# Side-chain swaps in a nanobody designed against RsfS

The target is the ribosomal silencing factor RsfS from Bacteroidota.

Target sequence: MTKQVIPSTAKLRTIIVEALLDKKGCEVITLDLKKLNERPTDYFIIAHGESTTQVKALADNVEKEAVENGMKPLHVEGVKNSEWIIMDFADVMVHIFHREKRDFYQLEELWNDAKVAEHSDKPKKVKK

Starting nanobody, numbered sequentially rather than by an antibody scheme: QVQLVETGGGLVQAGGSLRLSCAASGNISTLDIMGWFRQAPGKQRELVAAISSGENPNYADSVKGRFTISRDNTKGSVYLQMNSLKPEDTAVYYCAAMSLLGGESEFSYWGRGTQVTVSS

Folding the sequences together gives this model.
């Protein structure tokens, strides 16, 4: 048995948010989905980058910091194009978009009855 | 593993209505997002409306107030009620779906499309 300490979901969410902010992730939010009936997981963490290079760097840093704290993502998708990267940590699902794809899908509106926590110091955005 | 089939397209006069239906078959319990895209000749395919498994919809600005998306999670069906149709709504309409769990980052399942033509 390894001495690996498995972080709580709350600790994992903090690690992920801080990793996104460290690489200047934009509009970092957490959706708490736990009270919703038809949910894909317990939490979404959503952010965007201004280029595909930044999107990949955000995902790389999330993975690095999570692994350093004992948690490896179960699945990572979308890295080839880096326009929408999904990182599945079981109870937490991370969505890292290129800005244009975030505006296109408006993923957070599809779960708009979830509780939202905002984490970023970001430039002002045009209202939807 | 998932197949989508659209029905309900056709020719309609401006100001008229159409209702599109999409039936999903296969492993439908994992479809977290379903939606409708459209593509007019010579244009890029665009999202028209999407709806989560929690039945929260989202719409393109060009169709807000005129189109209504809904889904039946039990049947795996998604619907698009299109009212106050305009000639610029003329396009092939595609049903699409994705499973967020299972590693897909984009809409992976697509129907063959149904033509909607709005005459002036």
């Amino acid at each position: 048995m390894t001495k690996q300490v498995i972080p709580s979901t709350a600790k994992l969410r903090t690690i992920i948010v801080e990793a996104l902010l460290d690489k200047k992730g934009c509009e970092v939010i957490t959706l708490d989905l736990k009270k919703l009936n038809e949910r894909p997981t317990d939490y979404f963490i959503i952010a965007h980058g201004e280029s595909t290079t930044q999107v990949k760097a955000l995902a790389d840093n999330v993975e690095k910091e999570a692994v350093e704290n004992g948690m490896k993502p179960l699945h990572v998708e979308g890295v080839k194009n880096s326009e929408w990267i999904i990182m599945d940590f079981a109870d937490v699902m991370v969505h890292i978009f290129h800005r244009e794809k975030r505006d296109f899908y408006q993923l957070e509106e599809l779960w708009n009855d979830a509780k939202v926590a905002e984490h970023s110091d970001k430039p002002k955005k045009v209202k939807k | 593993q998932v197949q989508l089939v659209e029905t309900g397209g056709g020719l309609v006069q401006a100001g008229g209505s159409l209702r599109l239906s999409c039936a999903a078959s296969g492993n439908i319990s994992t479809l977290d997002i379903m939606g409708w895209f459209r593509q007019a000749p010579g244009k890029q395919r665009e999202l028209v409306a999407a709806i989560s498994s929690g039945e929260n919809p989202n719409y393109a600005d060009s169709v807000k107030g005129r189109f209504t998306i809904s889904r039946d999670n039990t049947k795996g069906s998604v619907y698009l009620q299109m009212n106050s149709l305009k000639p610029e709504d003329t396009a092939v309409y595609y049903c699409a779906a994705m499973s967020l769990l299972g590693g897909e980052s984009e809409f992976s399942y697509w129907g063959r499309g149904t033509q909607v033509t709005v005459s002036s």

None of these binders has been made or assayed, so every structure and outcome here is a computed prediction.

## Trial 1: S52P

If you make S52P in the binder's CDR2, predicted binding to the target goes down. Neither the starting design nor the variant settles into a trustworthy position on RsfS, so contacts cannot explain the drop. The starting sequence remains the working design.

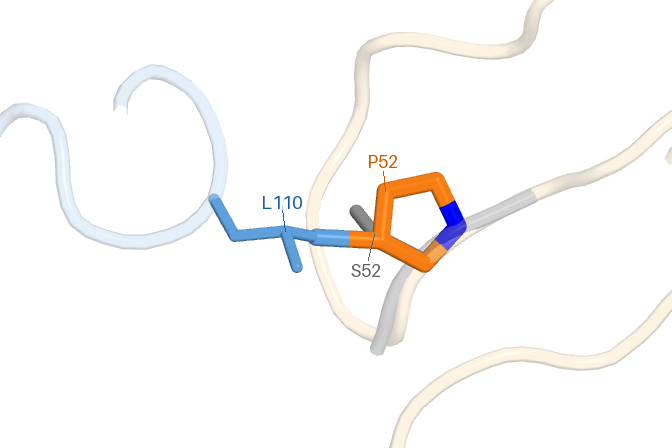
S52P near target Leu110, with the old binder laid onto the new pose, the old side chain in gray, the new one in orange and target residues in blue. In every panel, a dashed line is a polar contact in that particular model; the text counts only contacts that most of the models share.

## Trial 2: L100G

The L100G variant's modelled grip on the target is looser than before. Glycine removes a hydrophobic side chain from CDR3 and makes the loop more flexible. Either could matter, but neither design docks reliably enough to say. Leu100 stays.

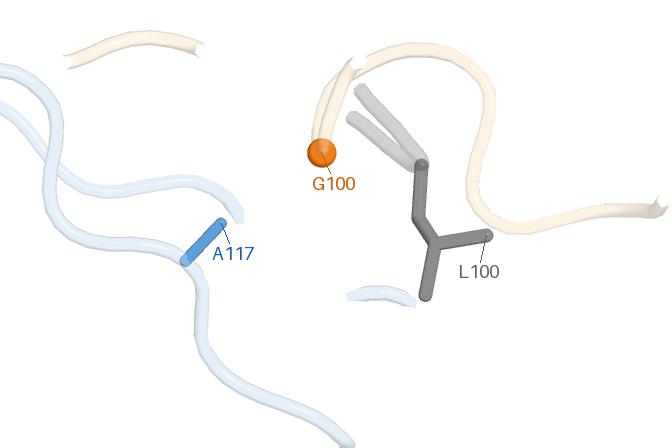
L100G and target Ala117, with the old binder laid onto the new pose.

## Trial 3: G54L

Once G54L is introduced into CDR2, the computed interaction weakens. Leucine adds considerable bulk where there was no side chain and may crowd the loop. This is only a guess, since the placement is uncertain both before and after. The swap is dropped.

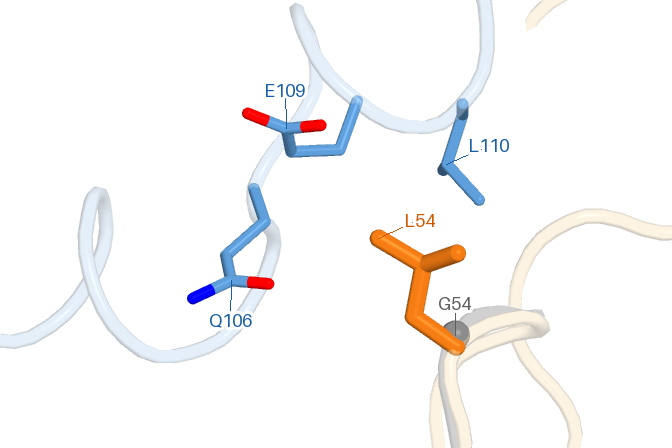
G54L with target Gln106, Glu109 and Leu110, the old binder overlaid on the new pose.

## Trial 4: E104R

If E104R is tested, it should come out ahead of the working design. The binder now has a credible placement, in which Arg104 of CDR3 only grazes target Glu77 and Ile86. Such light contact hardly explains the gain. One plausible reading is that the binder's Glu104 is unwelcome near the acidic target Glu77, and removing that negative charge matters more than anything arginine adds. E104R is carried forward.

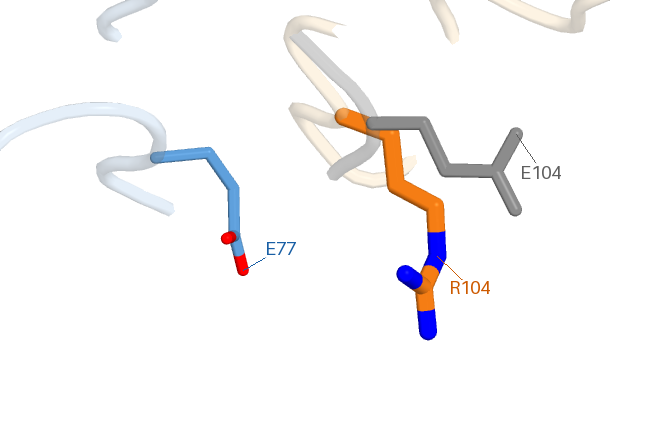
E104R beside target Glu77.

## Trial 5: L100F

Make L100F in this binder, and predicted binding goes up. Leu100 in CDR3 rests against target Pro40, Phe44, Met93, His95 and Trp111. Phenylalanine keeps these neighbors and also reaches target Trp84 and Ile86, suggesting that its broad ring fills this largely hydrophobic pocket more completely.

The gain comes despite a loss nearby: binder Ser105 no longer packs against target Trp84 or hydrogen-bonds to its backbone. The working design now carries L100F and E104R.

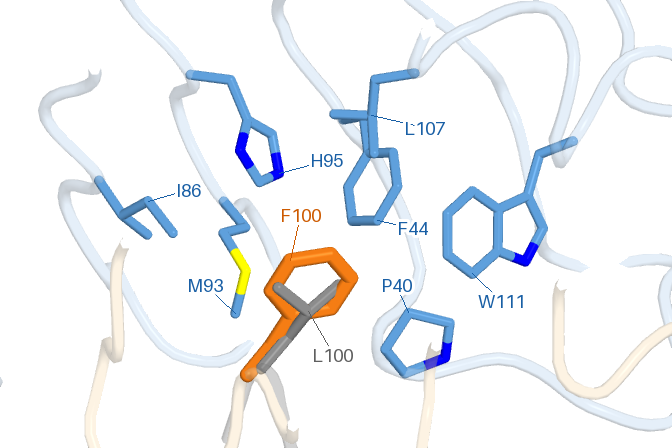
L100F among target Pro40, Phe44, Ile86, Met93, His95, Leu107 and Trp111.

## Trial 6: N56R

The N56R variant's grip is predicted to be looser than before. In CDR2, Asn56 lies against target Leu110 and hydrogen-bonds both to that residue's backbone and to target Asp113. Arginine spreads across target Leu110, Trp111 and Asp113 and forms a salt bridge with the aspartate, but gives up the backbone hydrogen bond. The short amide's precise fit appears to be worth more than a charge pair on a long, flexible side chain. Asn56 stays.

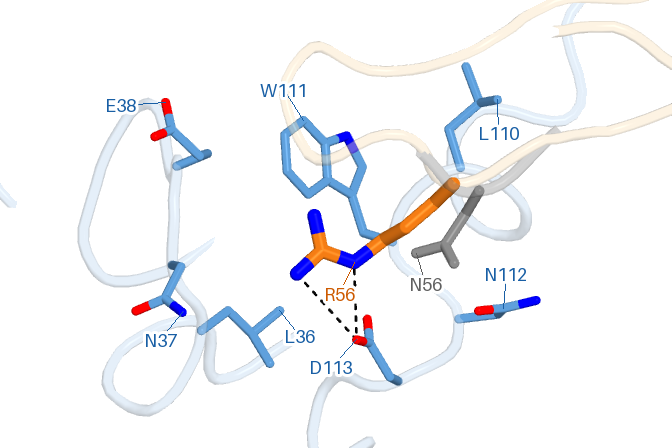
N56R with nearby target residues, including Glu38, Leu110, Trp111 and Asp113.

## Trial 7: D32N and S105N

Once D32N and S105N are introduced together, the modelled interaction weakens sharply. In the working design, Asp32 of CDR1 leans on target Trp111, while Ser105 of CDR3 sits against target Glu77 and Ile86. The variant has no dependable placement, so there are no new contacts to compare, and either swap or both could be responsible. Neither is kept.

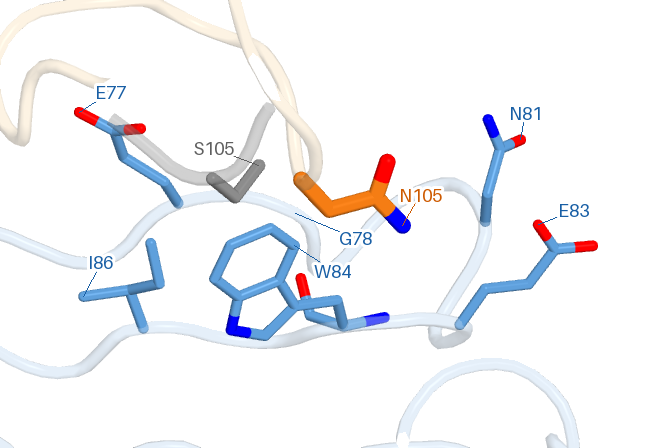
S105N with target Glu77, Gly78, Asn81, Glu83, Trp84 and Ile86.

## Trial 8: F100Y

If F100Y is tested, it is expected to come out far behind the working design. Binder Phe100 occupies the pocket that includes target Phe44, Trp84, Ile86, Met93 and Trp111. Tyrosine adds only a hydroxyl, yet the binder no longer docks convincingly. A likely reason is that the pocket offers neither room nor a suitable hydrogen-bond partner for a polar group at the ring's tip. Phe100 stays.

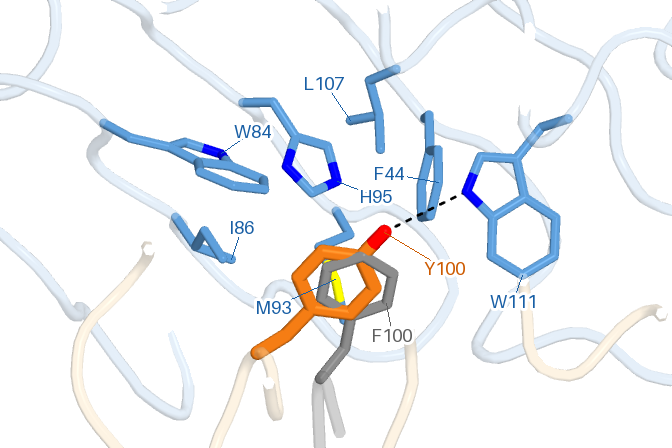
F100Y among target Phe44, Trp84, Ile86, Met93, His95, Leu107 and Trp111.

## Trial 9: I33M and P57H

If you make I33M and P57H, computed binding goes down. Ile33 in CDR1 contacts target Leu110 and Trp111, and methionine extends that reach to Leu107. Position 57 in CDR2 only brushes target Glu109 and Leu110, whether it holds proline or histidine.

Elsewhere, binder Phe100 picks up target Leu107, and binder Leu101 picks up target Asp88. Binder Ser105 loses its packing against target Glu77 but regains the hydrogen bond to the Trp84 backbone. These mostly added contacts do not explain the decline, and the two swaps cannot be judged separately. Both are dropped.

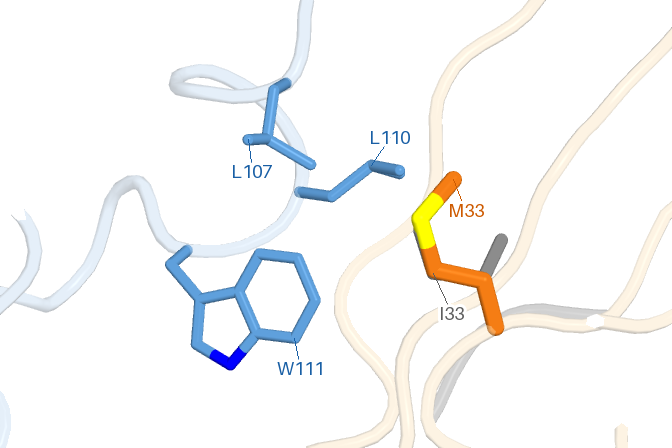
I33M beside target Leu107, Leu110 and Trp111.

## Trial 10: I51D

The I51D variant's predicted grip is much looser than before. Ile51 in CDR2 makes only glancing contact with target Leu110, yet with aspartate the binder loses its well-defined placement. This isoleucine usually points into a nanobody's own core, so a charge here may disturb the support beneath CDR2. The working design keeps Ile51.

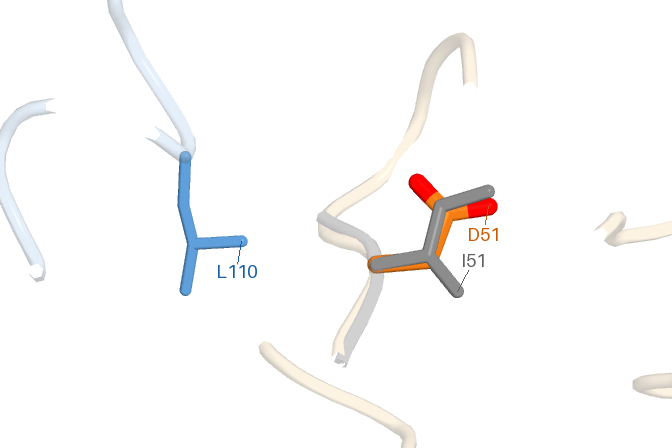
I51D near target Leu110, with the variant laid onto the earlier design's pose.

## Trial 11: D32K

Once D32K is introduced, the computed interaction weakens greatly. Binder Asp32 lies against target Trp111, whereas the lysine variant finds no reliable position on the target. Aspartate's charge or compact shape may help organize CDR1. That would also fit the loss in trial 7, although D32N was never tried alone. Asp32 stays.

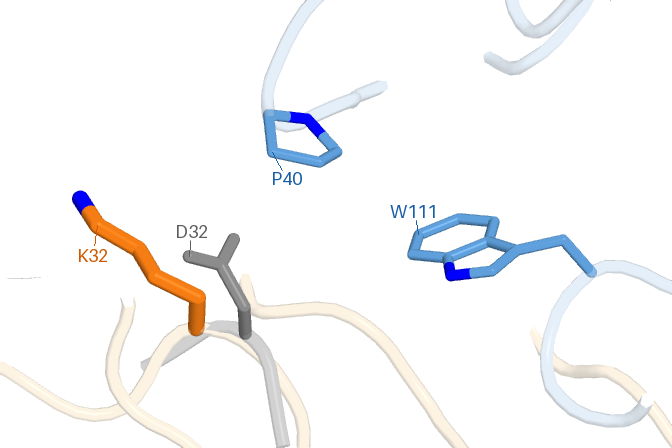
D32K with target Pro40 and Trp111.

## Trial 12: I33V

If I33V is tested, it should finish behind the working design. Valine in CDR1 touches the same target residues as isoleucine, Leu110 and Trp111, so no lost partner accounts for the result. Being one carbon smaller, it may fill the space less snugly. Since the longer methionine also belonged to a losing variant, shape may count as much as size. Ile33 stays.

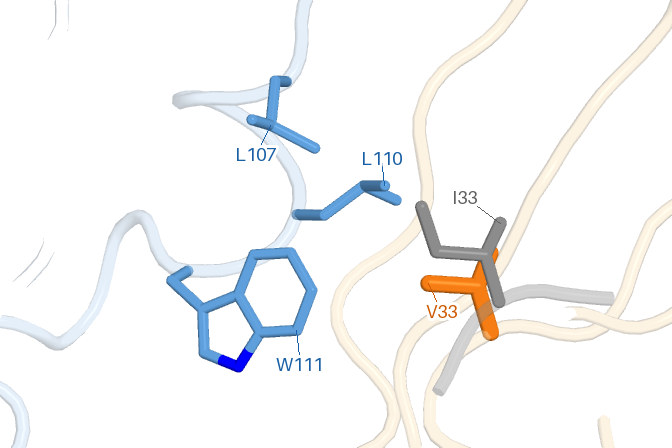
I33V beside target Leu107, Leu110 and Trp111.

## Trial 13: G54A and S105P

Make G54A and S105P together, and predicted binding goes up by a wide margin. In CDR2, Gly54 only skims target Glu38, and alanine adds equally faint contacts with target Leu36, Leu110 and Trp111. In CDR3, Pro105 keeps serine's packing against target Glu77 and Ile86 and adds Gly78 and Trp84. More of that loop engages too: binder Phe100 reaches target Leu107, and binder Leu101 settles against target Asp88 and Met93.

Proline may offer a nonpolar surface to the tryptophan while holding CDR3 in a suitable shape. Alanine may steady CDR2 without the bulk of the leucine tried earlier. Neither swap is tried alone, so the credit belongs to the pair, and both enter the working design.

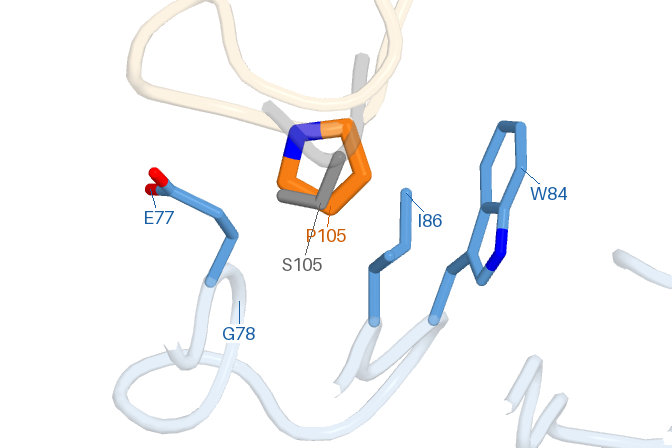
S105P against target Glu77, Gly78, Trp84 and Ile86.

## Trial 14: F100L

The F100L variant's modelled grip is looser than before. Restoring leucine in CDR3 preserves contact with target Phe44, Trp84, Met93, His95 and Trp111 but loses Pro40, Ile86 and Leu107. Binder Asp32 regains packing against target Trp111, and binder Asn58 gains a hydrogen bond to the backbone of target Tyr105, without making up the difference. As in trial 5, the aromatic ring seems the better fit. Phe100 stays.

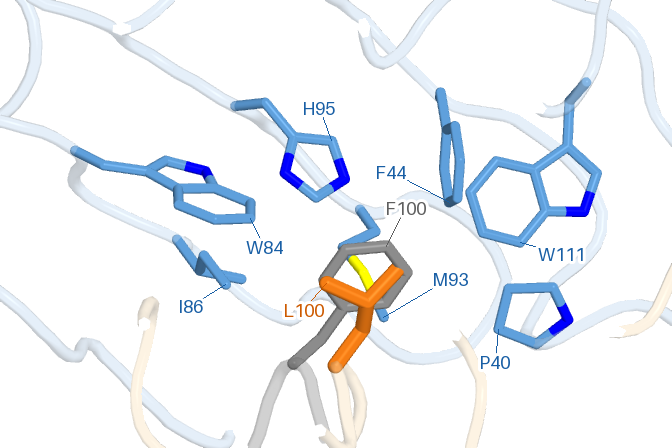
F100L among target Pro40, Phe44, Trp84, Ile86, Met93, His95 and Trp111.

## Trial 15: R104L

Once R104L is introduced, the predicted interaction persists essentially unaltered. Arg104 in CDR3 has just a marginal contact with target Glu77, and leucine has no consistent target partner. A positive charge therefore seems unnecessary here, which supports the idea that E104R helps mainly by removing glutamate. The working design keeps Arg104.

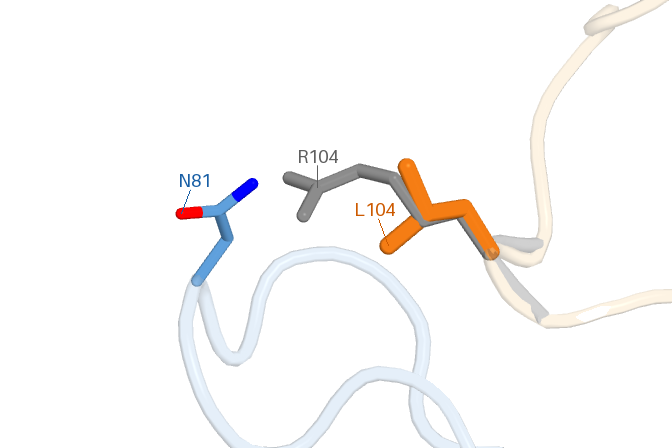
R104L near target Asn81.

## The final design: G54A, L100F, E104R and S105P

The best design overall is the one from trial 13, carrying G54A, L100F, E104R and S105P. It is predicted to bind far better than the start, and its interface is modelled with confidence.

Final sequence: QVQLVETGGGLVQAGGSLRLSCAASGNISTLDIMGWFRQAPGKQRELVAAISSAENPNYADSVKGRFTISRDNTKGSVYLQMNSLKPEDTAVYYCAAMSFLGGRPEFSYWGRGTQVTVSS

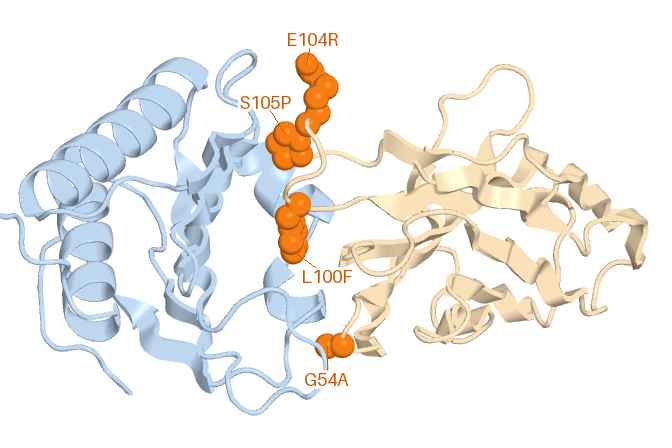
The whole final complex, with the target in pale blue, the binder in pale orange and the side chains changed by G54A, L100F, E104R and S105P as orange spheres.

## What RsfS wants from a binder

The predictions favor a hydrophobic CDR3 anchored by phenylalanine at binder position 100, in the pocket formed by target Pro40, Phe44, Trp84, Ile86, Met93, His95, Leu107 and Trp111. Around it, binder Met98 and Pro105 cover target Trp84, and binder Leu101 meets target Asp88 and Met93. Proline at 105 is favored together with a small alanine at 54. Position 104 accepts arginine or leucine about equally.

A second patch centers on target Leu110 and Trp111. Here the models favor the branched, nonpolar Ile33 and the short, polar Ser52 and Asn56, the latter two hydrogen-bonding to the target's Leu110 backbone. Other contacts go unprobed by swaps: binder Asn58 hydrogen-bonds to target Gln106, binder Phe107 rests on target Tyr105, and the binder's framework residues Phe37 and Leu47 hold target Phe104.

In the binder, the predictions argue most strongly against tyrosine at 100, aspartate at 51, lysine at 32, and asparagines at 32 and 105 together. They also disfavor smaller side chains at 100 or 33, glutamate at 104 and arginine at 56, as well as proline at 52 and leucine at 54 in the starting design. On this surface, they appear to reward close nonpolar fit and well-placed backbone hydrogen bonds more than added reach or charge.